Target, a DUF1027 domain-containing protein from Mycoplasmatota: MIIETQFGNFTLIDQTKDAFDIVKFQERYVPETFDKYDYIVGDVASDLLRIKGFFDNTKEKRNLKTIPDYINETCNFACGYFILKRIK

Starting minibinder, 94 residues: NRRIRRILDRIMDILSEIMNRVRKGDYDREVVERIVRIFRRIAERIRRILERIKRRVERHNHDEALLRAIDDMEVDVSDIESVMNAIDKALAQQ

Modelled complex:
Amino acid sequence: MIIETQFGNFTLIDQTKDAFDIVKFQERYVPETFDKYDYIVGDVASDLLRIKGFFDNTKEKRNLKTIPDYINETCNFACGYFILKRIK
Amino acid sequence: NRRIRRILDRIMDILSEIMNRVRKGDYDREVVERIVRIFRRIAERIRRILERIKRRVERHNHDEALLRAIDDMEVDVSDIESVMNAIDKALAQQ
Repeated sequence: MIIETQFGNFTLIDQTKDAFDIVKFQERYVPETFDKYDYIVGDVASDLLRIKGFFDNTKEKRNLKTIPDYINETCNFACGYFILKRIK
Repeated sequence: NRRIRRILDRIMDILSEIMNRVRKGDYDREVVERIVRIFRRIAERIRRILERIKRRVERHNHDEALLRAIDDMEVDVSDIESVMNAIDKALAQQ
């Protein structure tokens, strides 16, 4: 599913518990910080959204291969999450 | 270390709200500048703590899961610094 935002377009690769809310995502997004990332992973607990960026390049510390472990370590129990891939 | 993660997450949450307020023009400049100065000092201290922990882990038992957690937190510190820089830039344009 393609997500069109004021900060660019993304593919919604995965989500749980209807975690993705475009309004909250755009409120949390800071272009100067997140524009460099290829993936944005969000998690939502008690209506509080957190987003983090991940690179496609596996030589980076936070990259595509680290997303599963990140989700398992940070999004437990009642937490919903989503994964966006930037469309370039 | 879960305590460090909670601090970094809380700082980022507060900075994101400050950025929203700055974009809307709904803020006290002196208060924002003071908060950013405090968070810069905290971020610098956390970066030094992470560097010390990382060196210790690398010397003893190369615990890969712990090294990945430290790397993740170092990126969090860099992202926090990036948001603070963005806030400073937005203030300068006001």

The binder meets the target mainly through its first and third helices. The site includes a helix-and-loop stretch of the target from Gln26 to Tyr37, the strand residues Arg50 and Lys52, and a loop carrying Lys61 and Arg62. All structures and binding changes here are computed, and none comes from an experiment.

Each design is compared with the parent sequence, the best one so far. Mutated residues always belong to the binder, and the partners they touch belong to the target.

## Design 1: Met12 and Asp13

In helix 1, p.Met12Ile and p.Asp13Glu replace a methionine that grazes the target's Arg28 and an aspartate that forms a salt bridge with it. Basically, the pair pushes predicted binding downward. Ile12 has no steady partner, Glu13 only brushes Leu48, and the binder's Ser16 stops packing on Arg28. Leaving that arginine so poorly covered may be the cost.

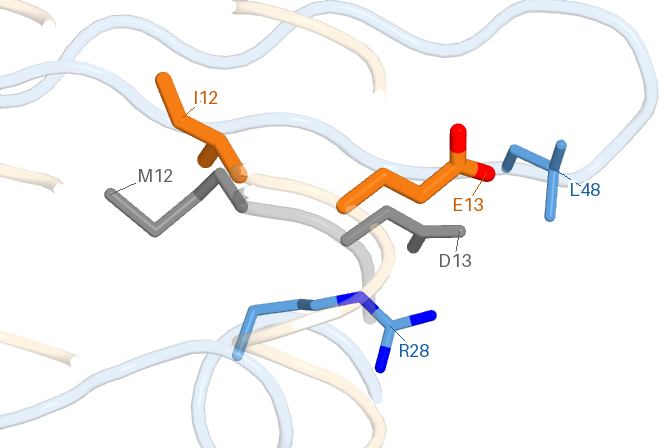
Binder mutations p.Asp13Glu and p.Met12Ile near Arg28 and Leu48, with old side chains gray, new ones orange and target residues blue. The close-ups each come from a single predicted structure, whose polar contacts are dashed; the discussion ignores those that don't recur across predictions.

## Design 2: Lys54 and Asp79

p.Lys54Tyr removes a helix 2 charge close to the target's like-charged Lys61. p.Asp79Leu replaces a helix 3 residue that packs on Thr33 and Tyr37, hydrogen-bonds to Tyr37, and forms salt bridges with Lys36 and Arg62. Against the parent sequence, they sharply lower predicted affinity. No reliable bound structure emerges. Leucine can make none of Asp79's polar bonds, a plausible cause.

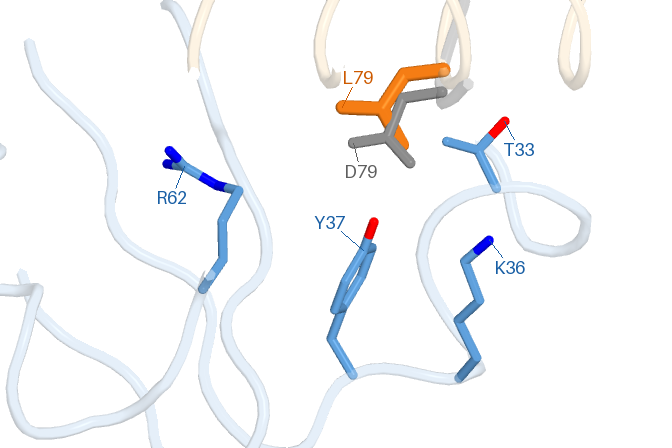
p.Asp79Leu beside the target's Thr33, Lys36, Tyr37 and Arg62.

## Design 3: along helix 3

p.Asp71Trp, p.Asp72Ser, p.Asp79Ala and p.Ala86Leu come together. Asp71 packs on the target's Lys61, Asp72 pairs with Lys52 and Arg62, Asp79 bonds to Lys36, Tyr37 and Arg62, and Ala86 rests on Glu32. With these on the binder, computed binding is far down. The placement is too uncertain to read contacts, but removing three acids opposite a basic surface may be too much.

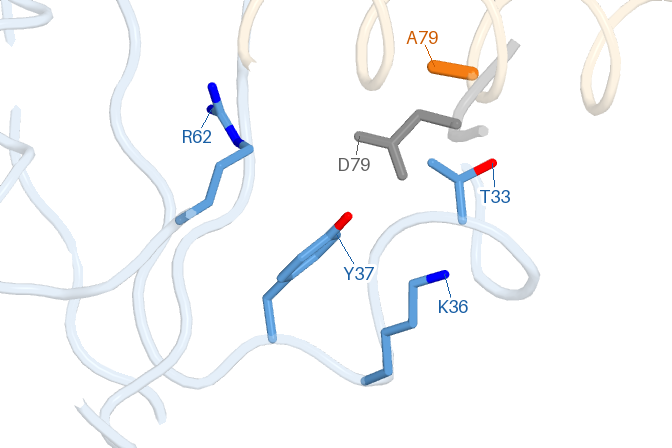
p.Asp79Ala with the target's Thr33, Lys36, Tyr37 and Arg62.

## Design 4: Asp79 and Ala86

p.Asp79Asn keeps the shape of the acid facing Lys36 and Arg62 but drops its charge, while p.Ala86Tyr enlarges the residue on Glu32. The variant's modelled grip is much looser than before. Tyr86 packs on Val30, Pro31 and Glu32. Asn79 still hydrogen-bonds to Tyr37 but has no salt bridges, suggesting that charge matters here, though tyrosine's bulk could also contribute.

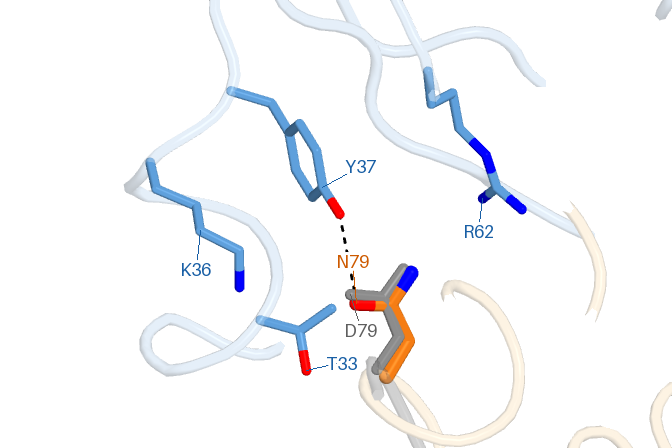
p.Asp79Asn among the target's Thr33, Lys36, Tyr37 and Arg62.

## Design 5: Glu74 and Ala86

p.Glu74Gln neutralizes a salt-bridge partner of the target's Lys61, and p.Ala86Gly removes the methyl group resting on Glu32. This variant is predicted to be roughly affinity-preserving. Gln74 hydrogen-bonds to Lys61, apparently an adequate substitute, and Gly86 hardly reaches Glu32. The parent sequence stays.

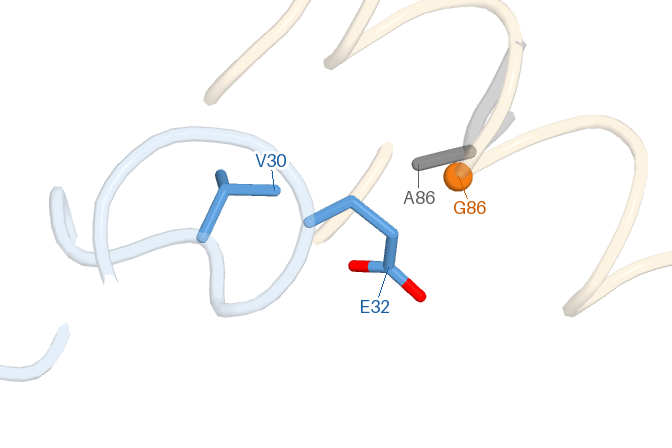
p.Ala86Gly near the target's Val30 and Glu32.

## Design 6: all three helices

p.Arg5Thr and p.Lys54Glu replace positive residues near the target's Lys52 and Lys61. p.Arg68Ala removes a salt bridge to Asp69, and p.Ala86Ser adds a hydroxyl beside Glu32. Expected affinity after these mutations is reduced. Ser86 hydrogen-bonds to Glu32, while the other three make no lasting contact. The lost bridge may outweigh the relief from repulsion, but no single cause is isolated.

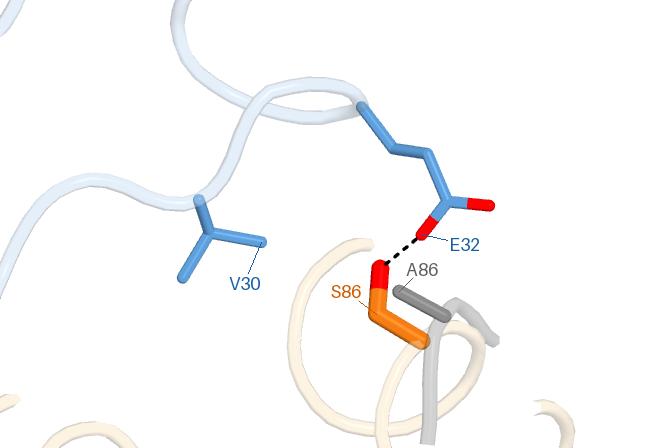
p.Ala86Ser near the target's Val30 and Glu32.

## Design 7: four polar residues

This design combines p.Asp9Ser, p.Asp71Asn, p.Glu74Phe and p.Ser82Ala. Asp9 pairs with the target's Arg50 and Lys52, Asp71 and Glu74 contact Lys61, and Ser82 hydrogen-bonds to Thr33 and the Glu32 backbone. Together they push predicted binding downward. Asn71 and Ala82 still pack, but Phe74 finds no partner and Ser9 offers only a hydrogen bond to Arg50. Weaker attraction to the basic residues is a likely reason.

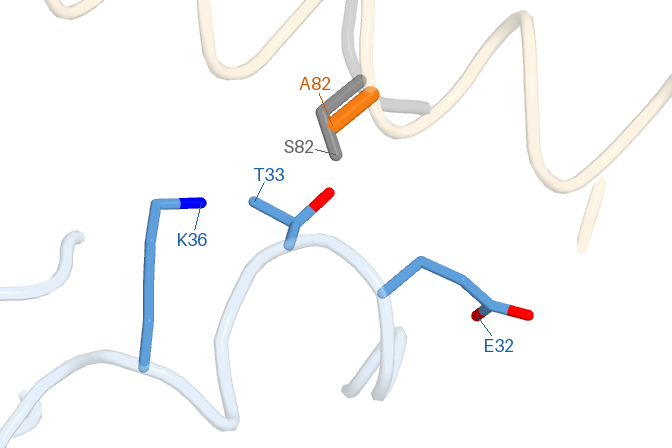
p.Ser82Ala beside the target's Glu32, Thr33 and Lys36.

## Design 8: Asp72 and Glu74

p.Asp72Ser and p.Glu74Gln replace acids that form salt bridges, the first with Lys52 and Arg62 and the second with Lys61. Relative to the parent sequence, they raise computed affinity. Ser72 keeps a backbone hydrogen bond to Arg62, and Gln74 hydrogen-bonds to Lys61. The contacts don't explain the gain, though helix 3 may simply have had more acids crowded together than it needs. This becomes the parent sequence.

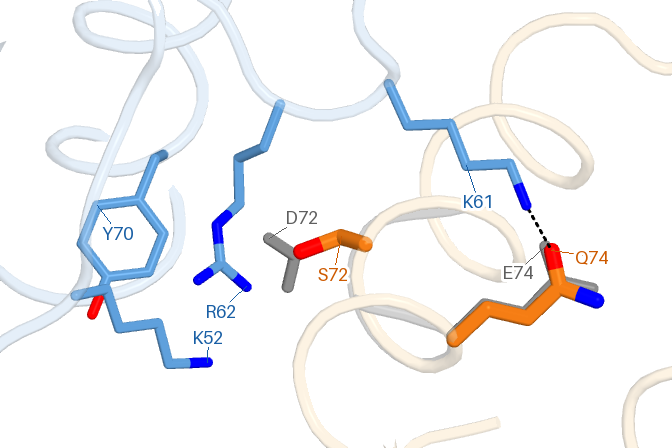
p.Asp72Ser and p.Glu74Gln with the target's Lys52, Lys61, Arg62 and Tyr70.

## Design 9: helix 3 again

The mutations are p.Asp71Asn, p.Asp76Glu, p.Ser82Pro and p.Val83Leu. Asp71 lies against the target's Lys61, Asp76 bridges Lys52 and Arg62, Ser82 bonds to Glu32 and Thr33, and Val83 packs on Val30 and Thr33. Predicted binding is far down versus the parent sequence. Glu76 misses Arg62, and Pro82 and Leu83 no longer pack on Thr33. Proline also tends to disrupt helices, so several causes are plausible.

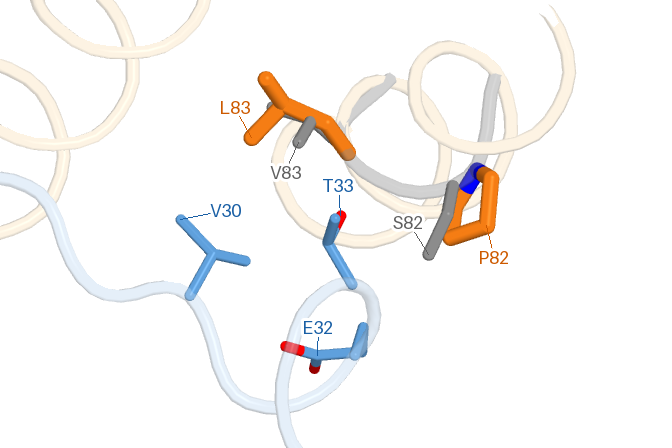
p.Val83Leu and p.Ser82Pro facing the target's Val30, Glu32 and Thr33.

## Design 10: helices 1 and 3

p.Asp9Ser and p.Arg23Lys alter residues that meet Arg50 and Lys52, and the Tyr29 backbone, respectively. p.Asp71Glu and p.Asp76Glu lengthen the acids at Lys61 and at Lys52 and Arg62. The modelled grip is much looser than before. Both glutamates keep their partners, but Ser9 only skims Arg50, Lys23 switches to the Glu27 backbone, and the binder's Ser72 loses its bond to Arg62. Losing Asp9's charge may hurt, as may the extra length at 76.

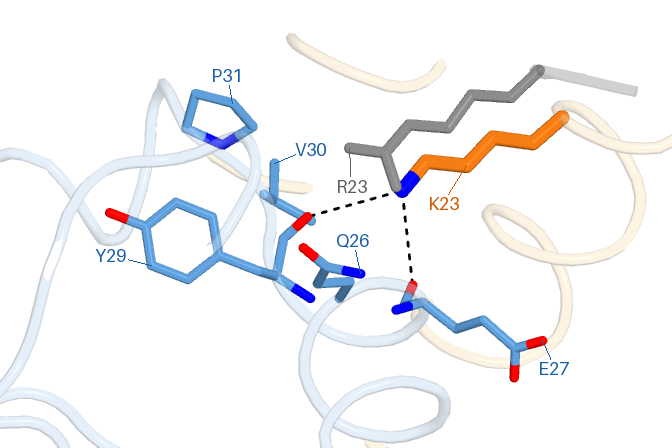
p.Arg23Lys near the target's Glu27, Tyr29 and Val30.

## Design 11: Gln74 and Ser82

p.Gln74Glu restores the acid where glutamine hydrogen-bonds to Lys61, and p.Ser82Thr adds a methyl to the serine bonded to Glu32 and Thr33. The variant is predicted to be affinity-lowering. Glu74 regains its salt bridge, but Thr82 only packs, and the binder's Val83 loses contact with Thr33. The branched threonine may crowd this spot, or the restored charge may be unhelpful.

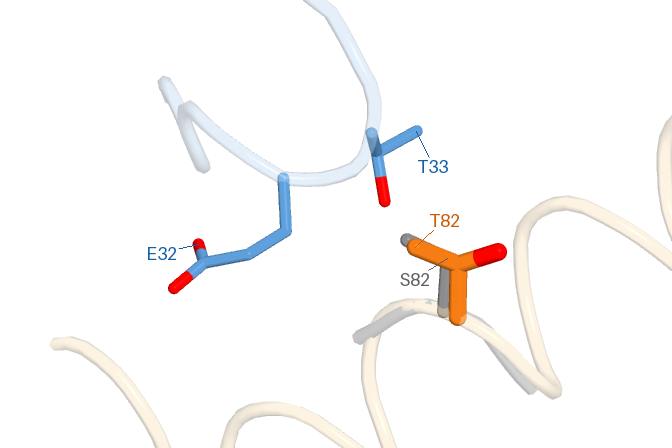
p.Ser82Thr against the target's Glu32 and Thr33.

## Design 12: Arg5 and Val83

p.Arg5Lys changes a residue that just brushes the target's Glu73. p.Val83Thr puts a hydroxyl on the side chain that packs on Val30 and Thr33. Computed affinity afterward is improved, and both mutations carry forward. Thr83 keeps the backbone hydrogen bond to Thr33 and adds another through its side chain, while the binder's Ser82 gives up its own and Met19 settles on Val30. Lys5 sits near the like-charged Lys52, so threonine seems the likelier contributor.

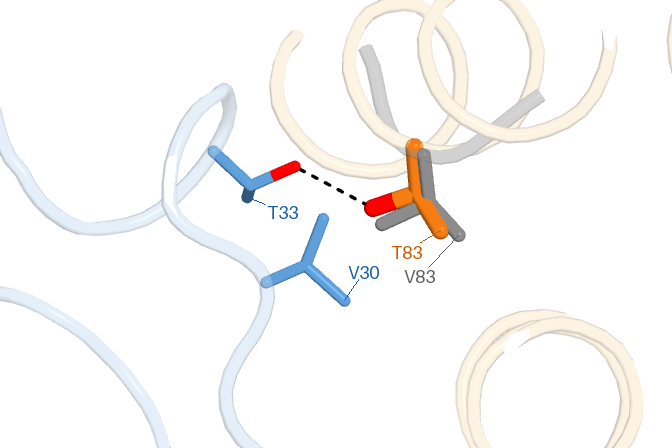
p.Val83Thr beside the target's Val30 and Thr33.

## Design 13: across the interface

Next come p.Asp9Thr, p.Lys24Glu, p.Arg68Tyr and p.Val75Thr. Asp9 contacts the target's Arg50 and Lys52, Lys24 pairs with Glu27, Arg68 now has no steady partner, and Val75 packs on Lys61 and Arg62. Basically, this set pushes predicted binding far downward. Thr9 lacks the Lys52 salt bridge, Glu24 faces a like charge, Tyr68 finds nothing, and Thr75 keeps only Arg62. These losses probably add up.

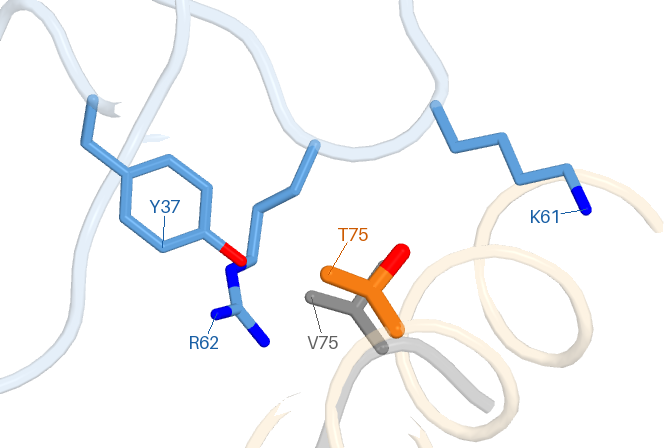
p.Val75Thr with the target's Tyr37, Lys61 and Arg62.

## Design 14: Asp76 and Asp79

p.Asp76Lys reverses the charge between the target's Lys52 and Arg62, and p.Asp79Glu lengthens the acid bonded to Lys36, Tyr37 and Arg62. With the parent sequence as the baseline, they greatly lower expected affinity. No dependable complex is found. Lysine between two positive residues is probably repelled, so glutamate at 79 can't be judged separately.

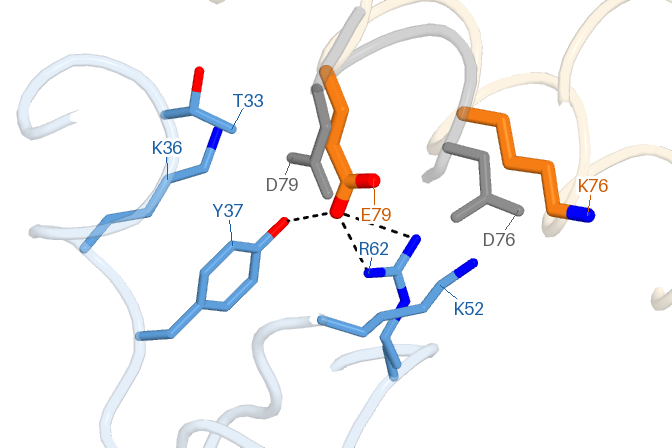
p.Asp79Glu and p.Asp76Lys near the target's Lys36, Tyr37, Lys52 and Arg62.

## Design 15: along helix 1

p.Asp13Ala, p.Ser16Ile, p.Asn20Ile and p.Lys24Arg come together. Asp13 currently pairs with the target's Arg50, Ser16 packs on Arg28, and Asn20 and Lys24 contact Glu27. With these on the binder, predicted binding is up, and all four join the parent sequence. Ala13 has no steady contact, Ile16 packs on Arg28, Ile20 spans Glu27 and Arg28, and Arg24 keeps the salt bridge. Long charged side chains have nonpolar stems, which the isoleucines probably cover better.

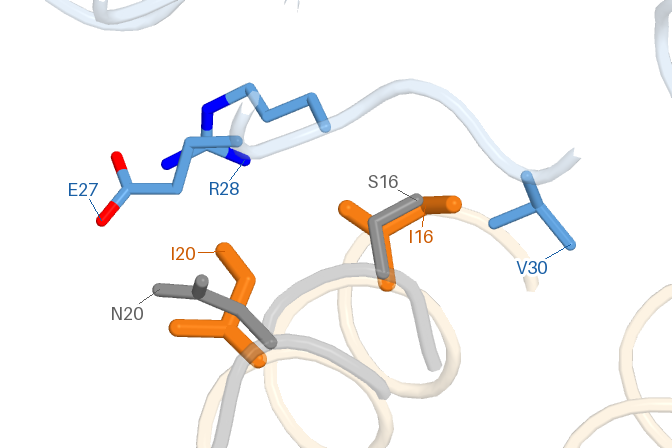
p.Asn20Ile and p.Ser16Ile against the target's Glu27, Arg28 and Val30.

## Design 16: Ile20 and Asp79

p.Ile20Thr shrinks the residue lying across Glu27 and Arg28, and p.Asp79His replaces the acid bonded to Tyr37 and Arg62. The variant's predicted grip is far looser than before. No trustworthy binding arrangement appears. Histidine is bulkier and lacks the negative charge, and threonine offers less nonpolar surface, so both helices may suffer.

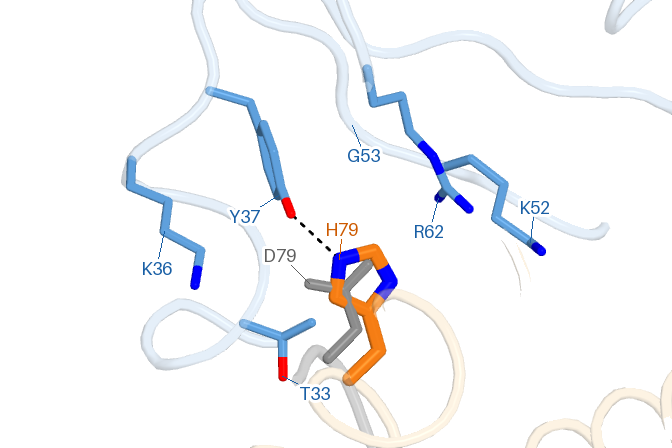
p.Asp79His near the target's Thr33, Tyr37 and Arg62.

## Design 17: Arg24 and Asp79

p.Arg24His changes the salt-bridge partner of the target's Glu27, and p.Asp79Leu again replaces the partner of Tyr37 and Arg62. This variant is modelled as strongly affinity-lowering. His24 makes no lasting contact. Leu79 packs on Thr33 and Tyr37 without any polar bonds, which suggests that filling the space is not enough.

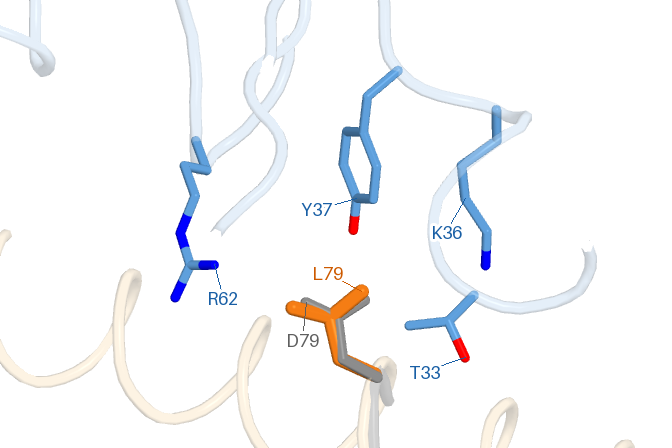
p.Asp79Leu among the target's Thr33, Lys36, Tyr37 and Arg62.

## Design 18: Arg23 and Arg24

p.Arg23Lys replaces an arginine that hydrogen-bonds to the target's backbone at Glu27 and Tyr29, and p.Arg24Met removes the Glu27 salt bridge. Predicted affinity is essentially unchanged, and the parent sequence stays. Lys23 only grazes Tyr29, and Met24 has no steady partner. These contacts seem dispensable, which points to position 79 as the main problem in design 17.

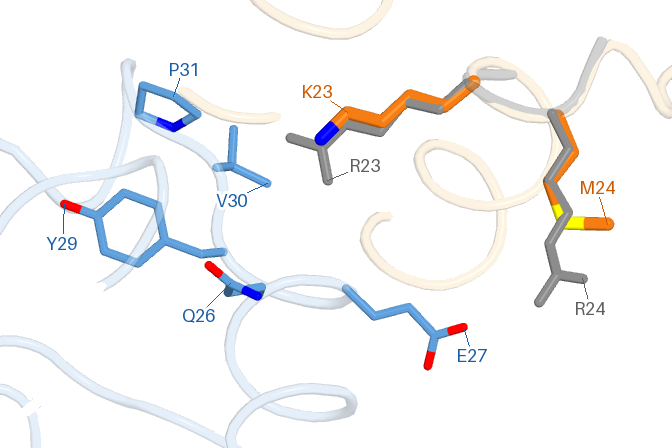
p.Arg23Lys and p.Arg24Met near the target's Gln26, Glu27 and Tyr29.

## What the target wants

The best overall is design 15, which carries the mutations from designs 8 and 12 along with its own. It is predicted to bind far better than the start, with a confidently modelled interface.

Final sequence: NRRIKRILDRIMAILIEIMIRVRRGDYDREVVERIVRIFRRIAERIRRILERIKRRVERHNHDEALLRAIDSMQVDVSDIESTMNAIDKALAQQ

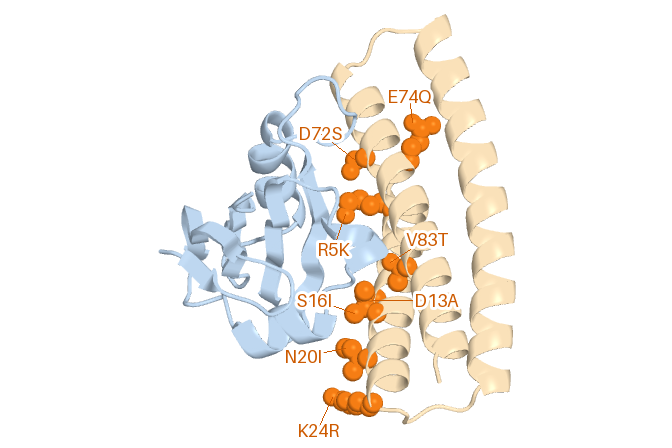
The final complex, with the target pale blue, the binder pale orange and side chains that differ from the start as orange spheres.

The predictions favor short acids at three binder positions: Asp79 facing the target's Tyr37 and Arg62, Asp76 between Lys52 and Arg62, and Asp9 at Arg50 and Lys52. Every design that replaces one fares worse, although always with other mutations present. Not every acid is needed, since neutral Ser72 and Gln74 do better together than the originals.

Around those charges, the predictions favor isoleucines at binder positions 16 and 20 over the target's Glu27 and Arg28, Val75 against Lys61 and Arg62, and Thr83 hydrogen-bonded to Thr33. Binder positions 23 and 24 look more forgiving. The changes to avoid are removing or lengthening the key aspartates, placing like charges opposite the target's Lys52, Arg62 or Glu27, and, more tentatively, replacing Ser82 or putting bulky residues at binder position 86.